Interviewer: We start with a 63-residue minibinder against an HTH marR-type domain-containing protein.

Target: MDFLLFYDSKKKGDTMTYLEKWFDFNRRQKEIESLLEETIAQQSEQSLTLKEFYLLYYLDLAEEKSLRQIDLPDKLHLSPSAVSRMVARLEAKNCGLLSRMCCHQDRRSSFICLTNDGQKTLASLQKTVEESLEAGLDFLI

Starting binder: HELSPAEKFLIAHIKAIEKAIKKSEKELKDSSDGDDRKRLKSLIFFLKRFKKIVQRWLREAQQ

In silico complex, binder last:
């Protein structure tokens, strides 16, 4: 599907600057992204954010379902302090989606891993997100 | 004036979204599995709101 069709119809006349194309793309991406976040929050009992969903997804892809906390800021495009608060929330007893008590041999556990509840929550949300993106992604790519 | 290519694209996608909503609502009516029902309700939530967004984009393209 041709993104340029939006470009042509949004402007009187047939031309947008590259900066205008960039703003138009970002607006559409932001609107779809915000709707995904609302969808994830209302489906999950923990009212997960989109970044929290991405963290679960990255952990699931990783070897042994675990990543070092120090690597997460770059993956999530968040500050280290924001990551720390996010991990603490998801590890808390009333959430229980992550754990530092992984089966690693490291005495000073620097790893964060998915719990069984975390894997189950991710699997459920991932199905919804995949189907939602099937409907929305043609407007971005 | 005839519809622009972008208007045709947006209209076709609105119709596809409506079809997806109807399909998901039918599946929800027939579903007894709790996890399937939760997924379908969330997908319908997304699709209905996304339809409104695309309808707004269509109105903007027509101005």
């Amino acid at each position: 599907m041709d993104f340029l069709l939006f470009y042509d119809s949004k402007k009187k006349g047939d031309t947008m600057t590259y900066l205008e194309k960039w703003f138009d793309f970002n607006r559409r991406q932001k609107e779809i992204e915000s709707l995904l976040e609302e969808t994830i929050a209302q489906q999950s009992e923990q009212s997960l954010t989109l970044k929290e969903f991405y963290l679960l997804y990255y952990l699931d892809l990783a070897e042994e379902k675990s990543l070092r906390q120090i690597d997460l800021p770059d993956k999530l495009h968040l500050s280290p302090s924001a990551v720390s608060r996010m991990v603490a929330r998801l590890e808390a007893k009333n959430c229980g989606l992550l754990s530092r008590m992984c089966c690693h041999q490291d005495r000073r556990s620097s790893f964060i891993c998915l719990t069984n509840d975390g894997q189950k929550t991710l699997a459920s949300l991932q199905k919804t997100v995949e189907e939602s993106l099937e409907a929305g992604l043609d407007f971005l790519i | 004036h005839e519809l622009s290519p972008a208007e045709k694209f947006l209209i076709a996608h609105i119709k596809a979204i409506e079809k997806a909503i109807k399909k998901s609502e039918k599946e929800l009516k027939d579903s007894s599995d709790g996890d399937d029902r939760k997924r379908l309700k969330s997908l319908i939530f997304f699709l209905k709101r996304f339809k409104k967004i695309v309808q707004r984009w269509l109105r903007e393209a027509q101005q």

How does it sit?

Designer: Its second helix lays F45, F46, F50 and W57 along the target's helices, while F9, L10 and H13 on its first helix meet target F139. All structures and effects here come from computation, not measurement. Each trial modifies the best design so far, the parent sequence, and only improvements carry forward.

Interviewer: Binder L10 touches target F6 and F139, S42 hydrogen-bonds to Q42 and Q43, L43 meets E131, and E60 pairs with R27. Would L10H, S42D, L43I and E60R make a stronger or weaker candidate?

Designer: Weaker, the prediction suggests. The binder shifts, H10 has no stable partner, and R60 pairs with target E31 but sits beside positive R27. Lost packing and repulsion may both contribute.

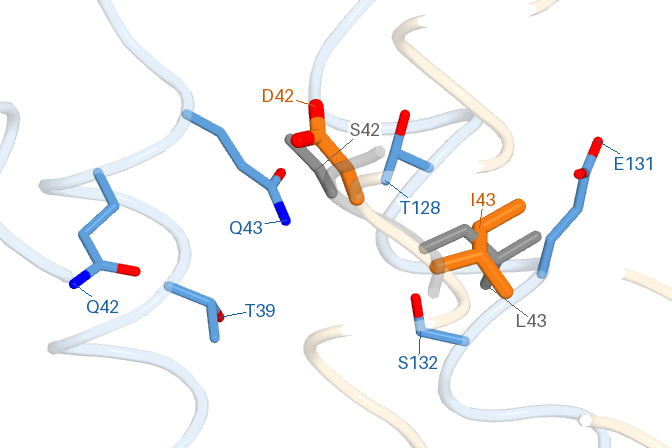
S42D and L43I near target Q42, Q43 and E131, with old side chains gray, new ones orange and target residues blue. Here and below, any dashes link polar atoms that lie close in one sampled model; the discussion ignores those that don't recur across predictions.

Interviewer: Binder R49 rests on target L35, and E60 pairs with R27. Are R49Q and E60W likely to strengthen binding?

Designer: No, they are predicted to weaken it. Glutamine keeps the L35 contact, but tryptophan only grazes R27, so the missing salt bridge may matter.

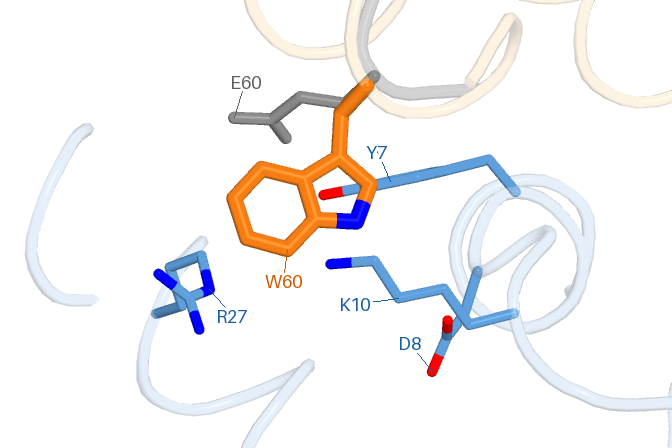
E60W near target K10 and R27.

Interviewer: Binder S42 hydrogen-bonds to target Q42 and Q43, and R49 touches L35. With S42Q and R49N, does it hold on differently?

Designer: Yes, its modelled hold loosens. Both replacements still touch those partners, but serine's hydrogen bonds vanish, perhaps because glutamine is too long.

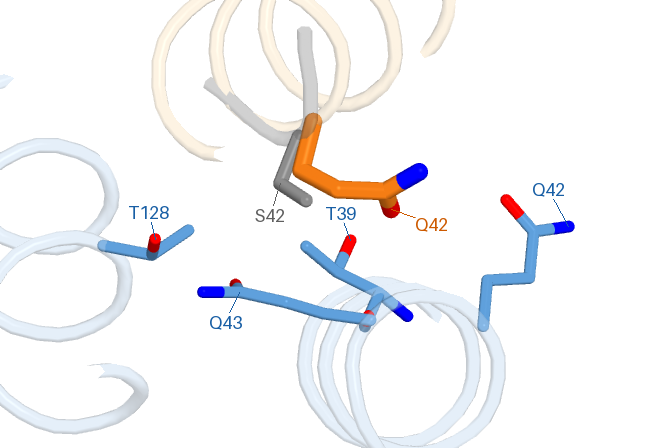
S42Q near target Q42 and Q43.

Interviewer: Binder F9 contacts target F6 and F139, while F45 covers E38, T39 and Q42. How should F9K with F45K rank against the parent sequence?

Designer: Far below it, as computed. The binder moves, K9 skims target I141, and K45 hydrogen-bonds to Q42. That bond seemingly cannot repay the lost aromatic packing here.

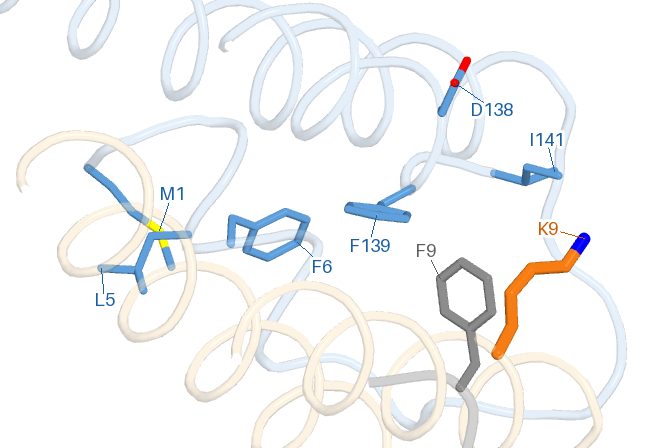
F9K near target F6, F139 and I141.

Interviewer: Binder F9 meets target F6 and F139, and F50 nestles among I32, L35, G136 and F139. L47 brushes target A135, and I53 brushes E31 and L35. Is F9I, L47G, F50R and I53V better, worse or the same?

Designer: Far worse in prediction, with no reliable placement. Burying arginine's charge and destabilizing the helix with glycine are plausible causes, though there are no contacts to check.

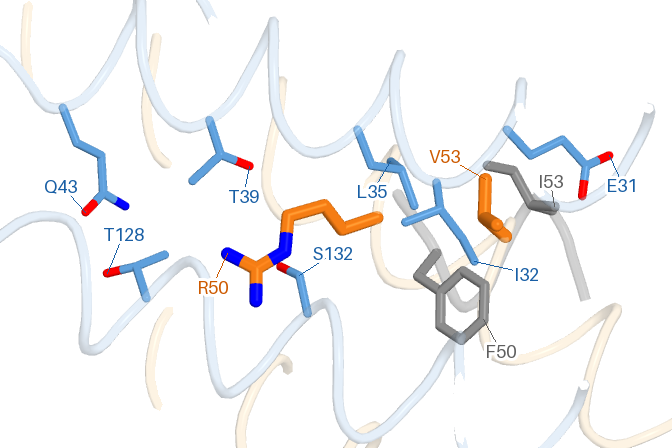
F50R and I53V near target E31, I32 and L35.

Interviewer: Binder F9 and H13 share target F139, R39 pairs with E131, and F46 fits among L35, L36, T39 and S132. Do F9K, H13N, R39K and F46A improve recognition?

Designer: No, predicted recognition worsens sharply, and the binder's position becomes uncertain. Alanine may leave F46's site unfilled, but that substitution isn't isolated.

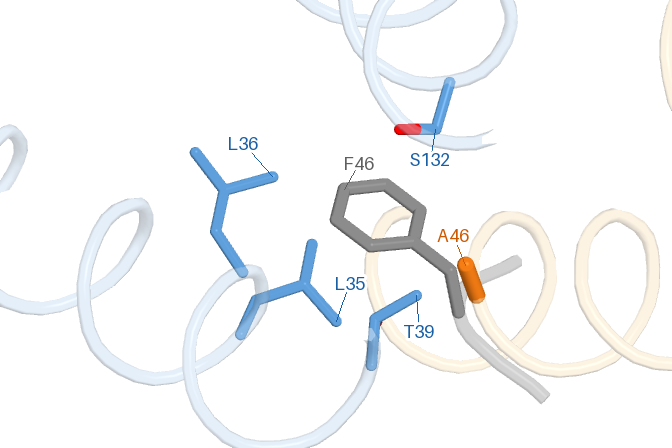
F46A near target L35, L36, T39 and S132.

Interviewer: Binder A6 lightly touches target L5 and F6, as L47 does A135. Would A6P with L47E be stronger or weaker?

Designer: Weaker, by prediction. P6 reaches target K10, while E47 finds no lasting partner. The contacts don't readily explain the decline.

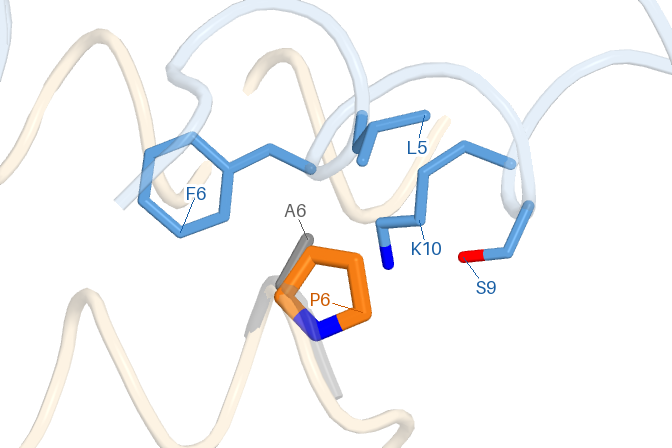
A6P near target L5, F6 and K10.

Interviewer: Binder A6 grazes target F6, F9 and L10 meet F6 and F139, and F45 covers E38, T39 and Q42. Are A6V, F9H, L10F and F45L likely to strengthen binding?

Designer: No, much weaker binding is expected. The first three replacements all make contact, but L45 hardly reaches target Q42, suggesting that the broad ring is missed.

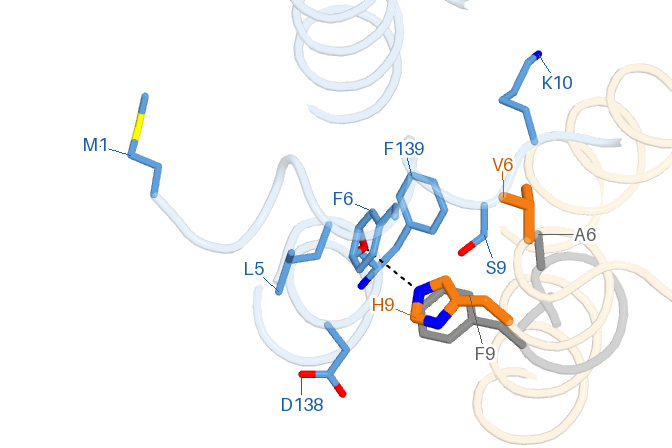
F9H and A6V near target F6, S9 and F139.

Interviewer: Binder A61 and Q63 have no consistent target partners. Do A61F and Q63R change its hold?

Designer: Not really; the predicted hold is similar, so neither is kept. F61 meets target K10, R63 stays free, and W57 loses target I32. Gain and loss may cancel.

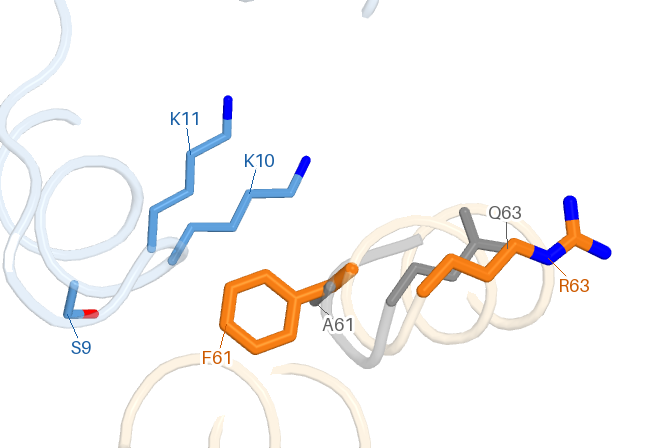
A61F and Q63R near target S9, K10 and K11.

Interviewer: Binder H13 touches target F139, L43 meets E131, F46 sits against L35 and L36, and A61 is free. Where does H13A, L43S, F46Y and A61F rank?

Designer: Far below the parent sequence in prediction, without a dependable bound arrangement. Tyrosine's hydroxyl might fit poorly, or serine might remove useful packing.

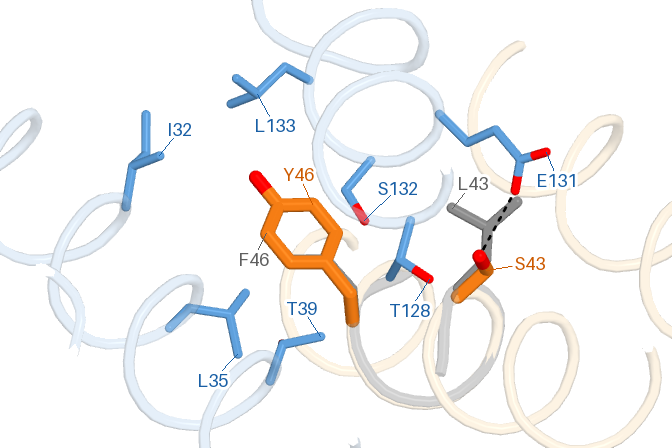
F46Y and L43S near target L35, T39, E131 and S132.

Interviewer: Binder A6 skims target L5 and F6, and F50 contacts I32, L35, G136 and F139. Is A6I with F50H better, worse or the same?

Designer: Much worse, as modelled. I6 rests on target F6, but H50 retains only G136. Smaller, polar histidine probably suits this greasy patch badly.

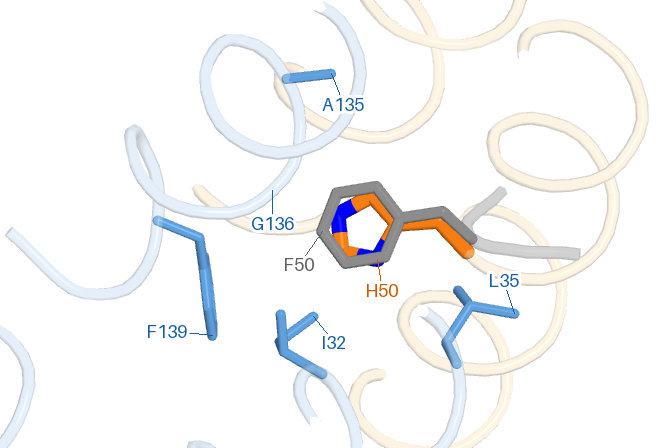
F50H near target I32, L35, G136 and F139.

Interviewer: Binder F9 and H13 touch target F139, F45 covers E38, T39 and Q42, and R49 meets L35. Do F9K, H13A, F45K and R49K improve recognition?

Designer: No, computed recognition is about unchanged, so the parent sequence stays. The binder shifts, A13 meets target F139 and L140, and K49 pairs with E38. F9K with F45K fares far worse by itself, so H13A and R49K together compensate, perhaps through closer packing and that salt bridge.

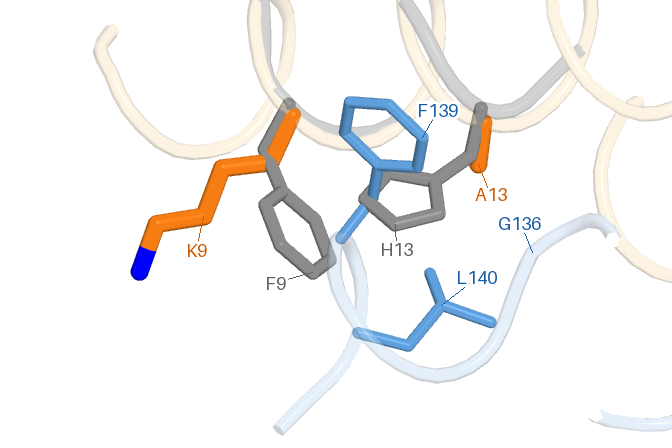
F9K and H13A near target G136, F139 and L140, with the old binder laid onto the new pose.

Interviewer: Binder F45 lies across target E38, T39 and Q42, and E60 pairs with R27. Would F45N with E60R be stronger or weaker?

Designer: Far weaker, the prediction says. N45 offers just a hydrogen bond to target Q42, and R60 faces R27's like charge. Repulsion probably compounds the lost packing.

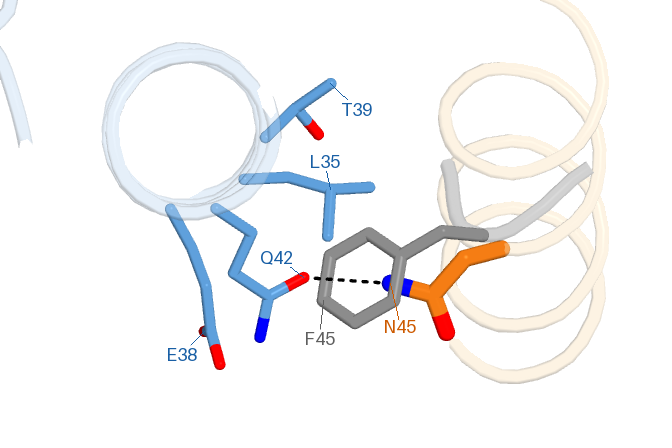
F45N near target E38, T39 and Q42.

Interviewer: Binder L10 touches target F6 and F139, F46 meets L35 and L36, and R39 and R56 pair with E131 and E31. Do L10Y, R39A, F46M and R56Y alter the hold?

Designer: Yes, the predicted hold falls steeply, and no trustworthy placement emerges. Removing two salt-bridging arginines and a well-packed ring could explain it.

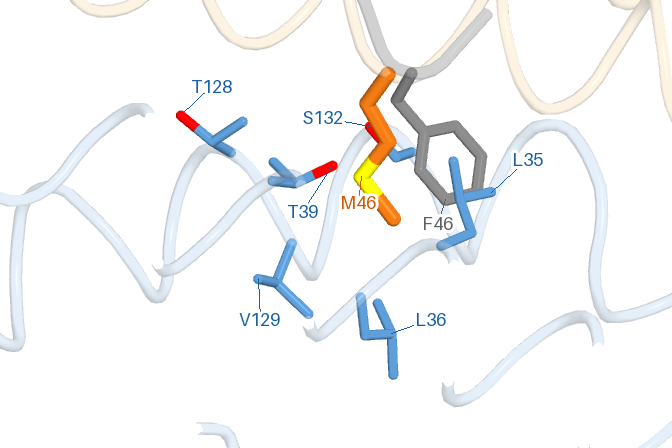
F46M near target L35, L36, T39 and S132.

Interviewer: Binder L43 meets target E131, F45 covers E38 and Q42, F50 reaches from I32 to F139, and I53 grazes L35. How does L43V, F45E, F50M and I53V rank?

Designer: Far below the parent sequence, as computed. The valines touch target T128 and L35, but E45 scarcely reaches Q42, and M50 loses G136 and F139. Losing both rings seems costly.

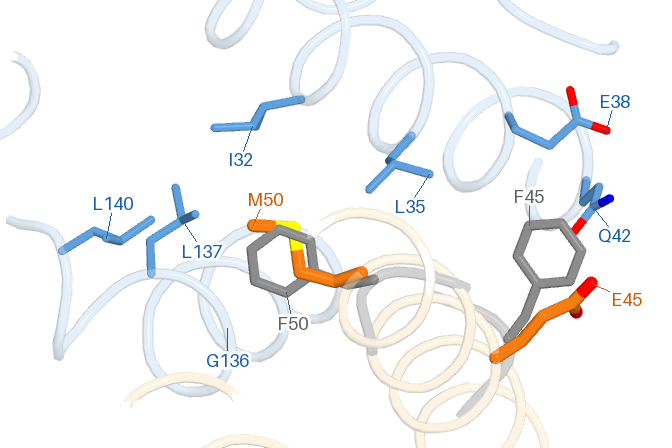
F50M and F45E near target I32, L35, E38 and Q42.

Interviewer: Binder A6 brushes target L5 and F6, while W57 contacts F6, R28, I32 and F139 and hydrogen-bonds to E31. Is A6E with W57Y better, worse or the same?

Designer: Better in prediction, so both enter the parent sequence. E6 forms a salt bridge with target R28 and touches K12. Y57 hydrogen-bonds to target R27 while retaining R28, E31 and F139. Both may suit these positive surroundings, and neither earns sole credit.

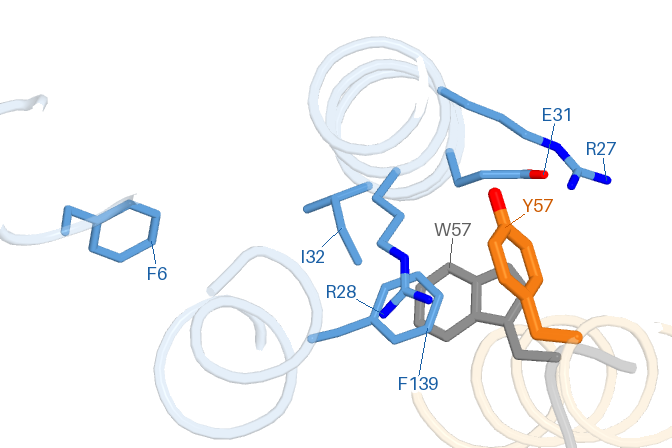
W57Y near target R27, R28, E31 and F139.

Interviewer: Binder F9 now touches target K11 and F139, and H13 meets D138, F139 and A135's backbone. A16 is free, and I53 contacts target E31 and F139. Do F9K, H13A, A16S and I53L improve recognition?

Designer: Yes, predicted recognition improves, and all four are kept. K9 retains target F139, A13 meets G136, S16 hydrogen-bonds to A135's backbone, and L53 touches E31 and I32. Binder I17 also gains target A135 and G136. Small alanine may let the first helix settle closer, helping offset the loss of binder S42's hydrogen bonds.

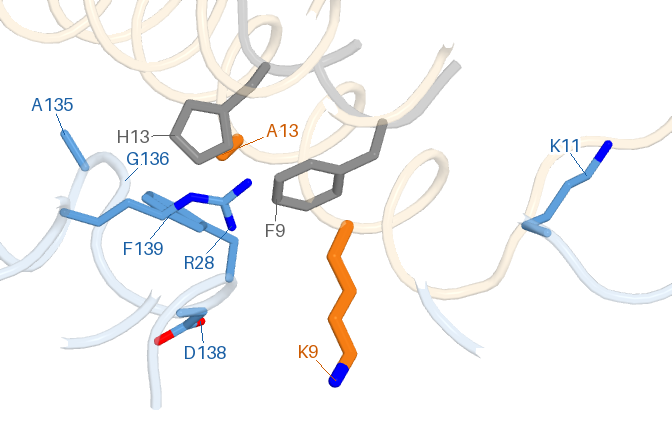
H13A and F9K near target A135, G136 and F139.

Interviewer: Binder F46 sits among target L35, L36, T39 and S132, R49 meets L35, L53 touches E31 and I32, and E60 pairs with R27. Would F46W, R49L, L53Y and E60H be stronger or weaker?

Designer: Far weaker by prediction, with no credible docking position. Larger rings may crowd the interface, and histidine would give up the salt bridge.

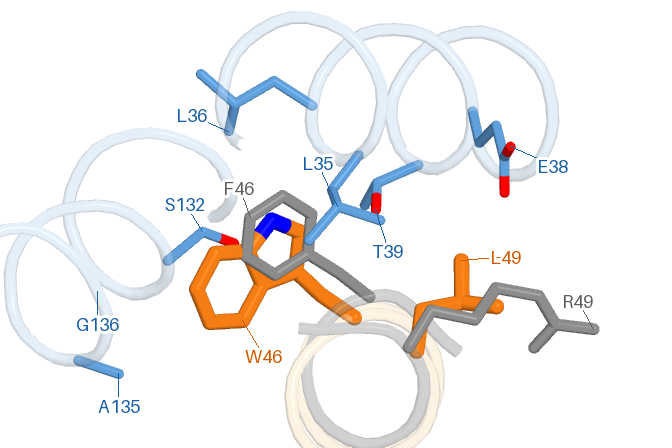
F46W and R49L near target L35, L36, T39 and S132.

Interviewer: Which design is best overall?

Designer: The one carrying A6E, F9K, H13A, A16S, I53L and W57Y. It is predicted to bind far better than the start, with a confidently modelled interface.

Final binder: HELSPEEKKLIAAIKSIEKAIKKSEKELKDSSDGDDRKRLKSLIFFLKRFKKLVQRYLREAQQ

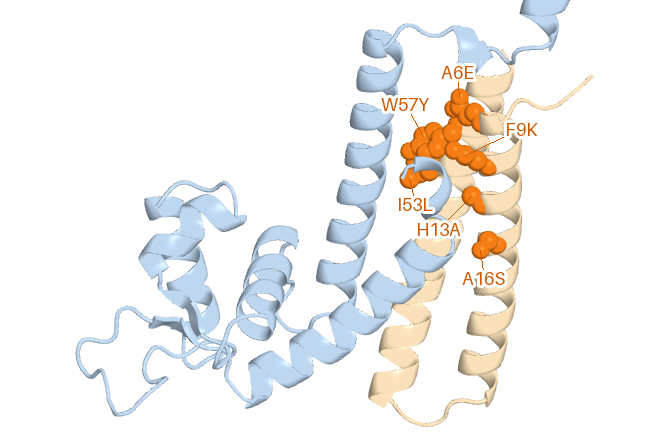
The final complex, with the target pale blue, the binder pale orange and side chains that differ from the start as orange spheres.

Interviewer: What does this target want from a binder?

Designer: The predictions favor phenylalanines at binder positions 46 and 50, against the hydrophobic surface around target I32, L35, L36 and F139. Every replacement of either accompanies a large decline, though always alongside other substitutions. F45 is also preferred, but its loss can be compensated.

Around that core, they favor small A13 and hydrogen-bonding S16 beside target G136 and A135, with K9, L53 and Y57 supplying packing, all supported as combinations. At the edges, they favor opposite charges: binder E6, R39, R56 and E60 against target R28, E131, E31 and R27, respectively. They argue against resizing the core rings, making them polar, or giving up the negative charge facing target R27.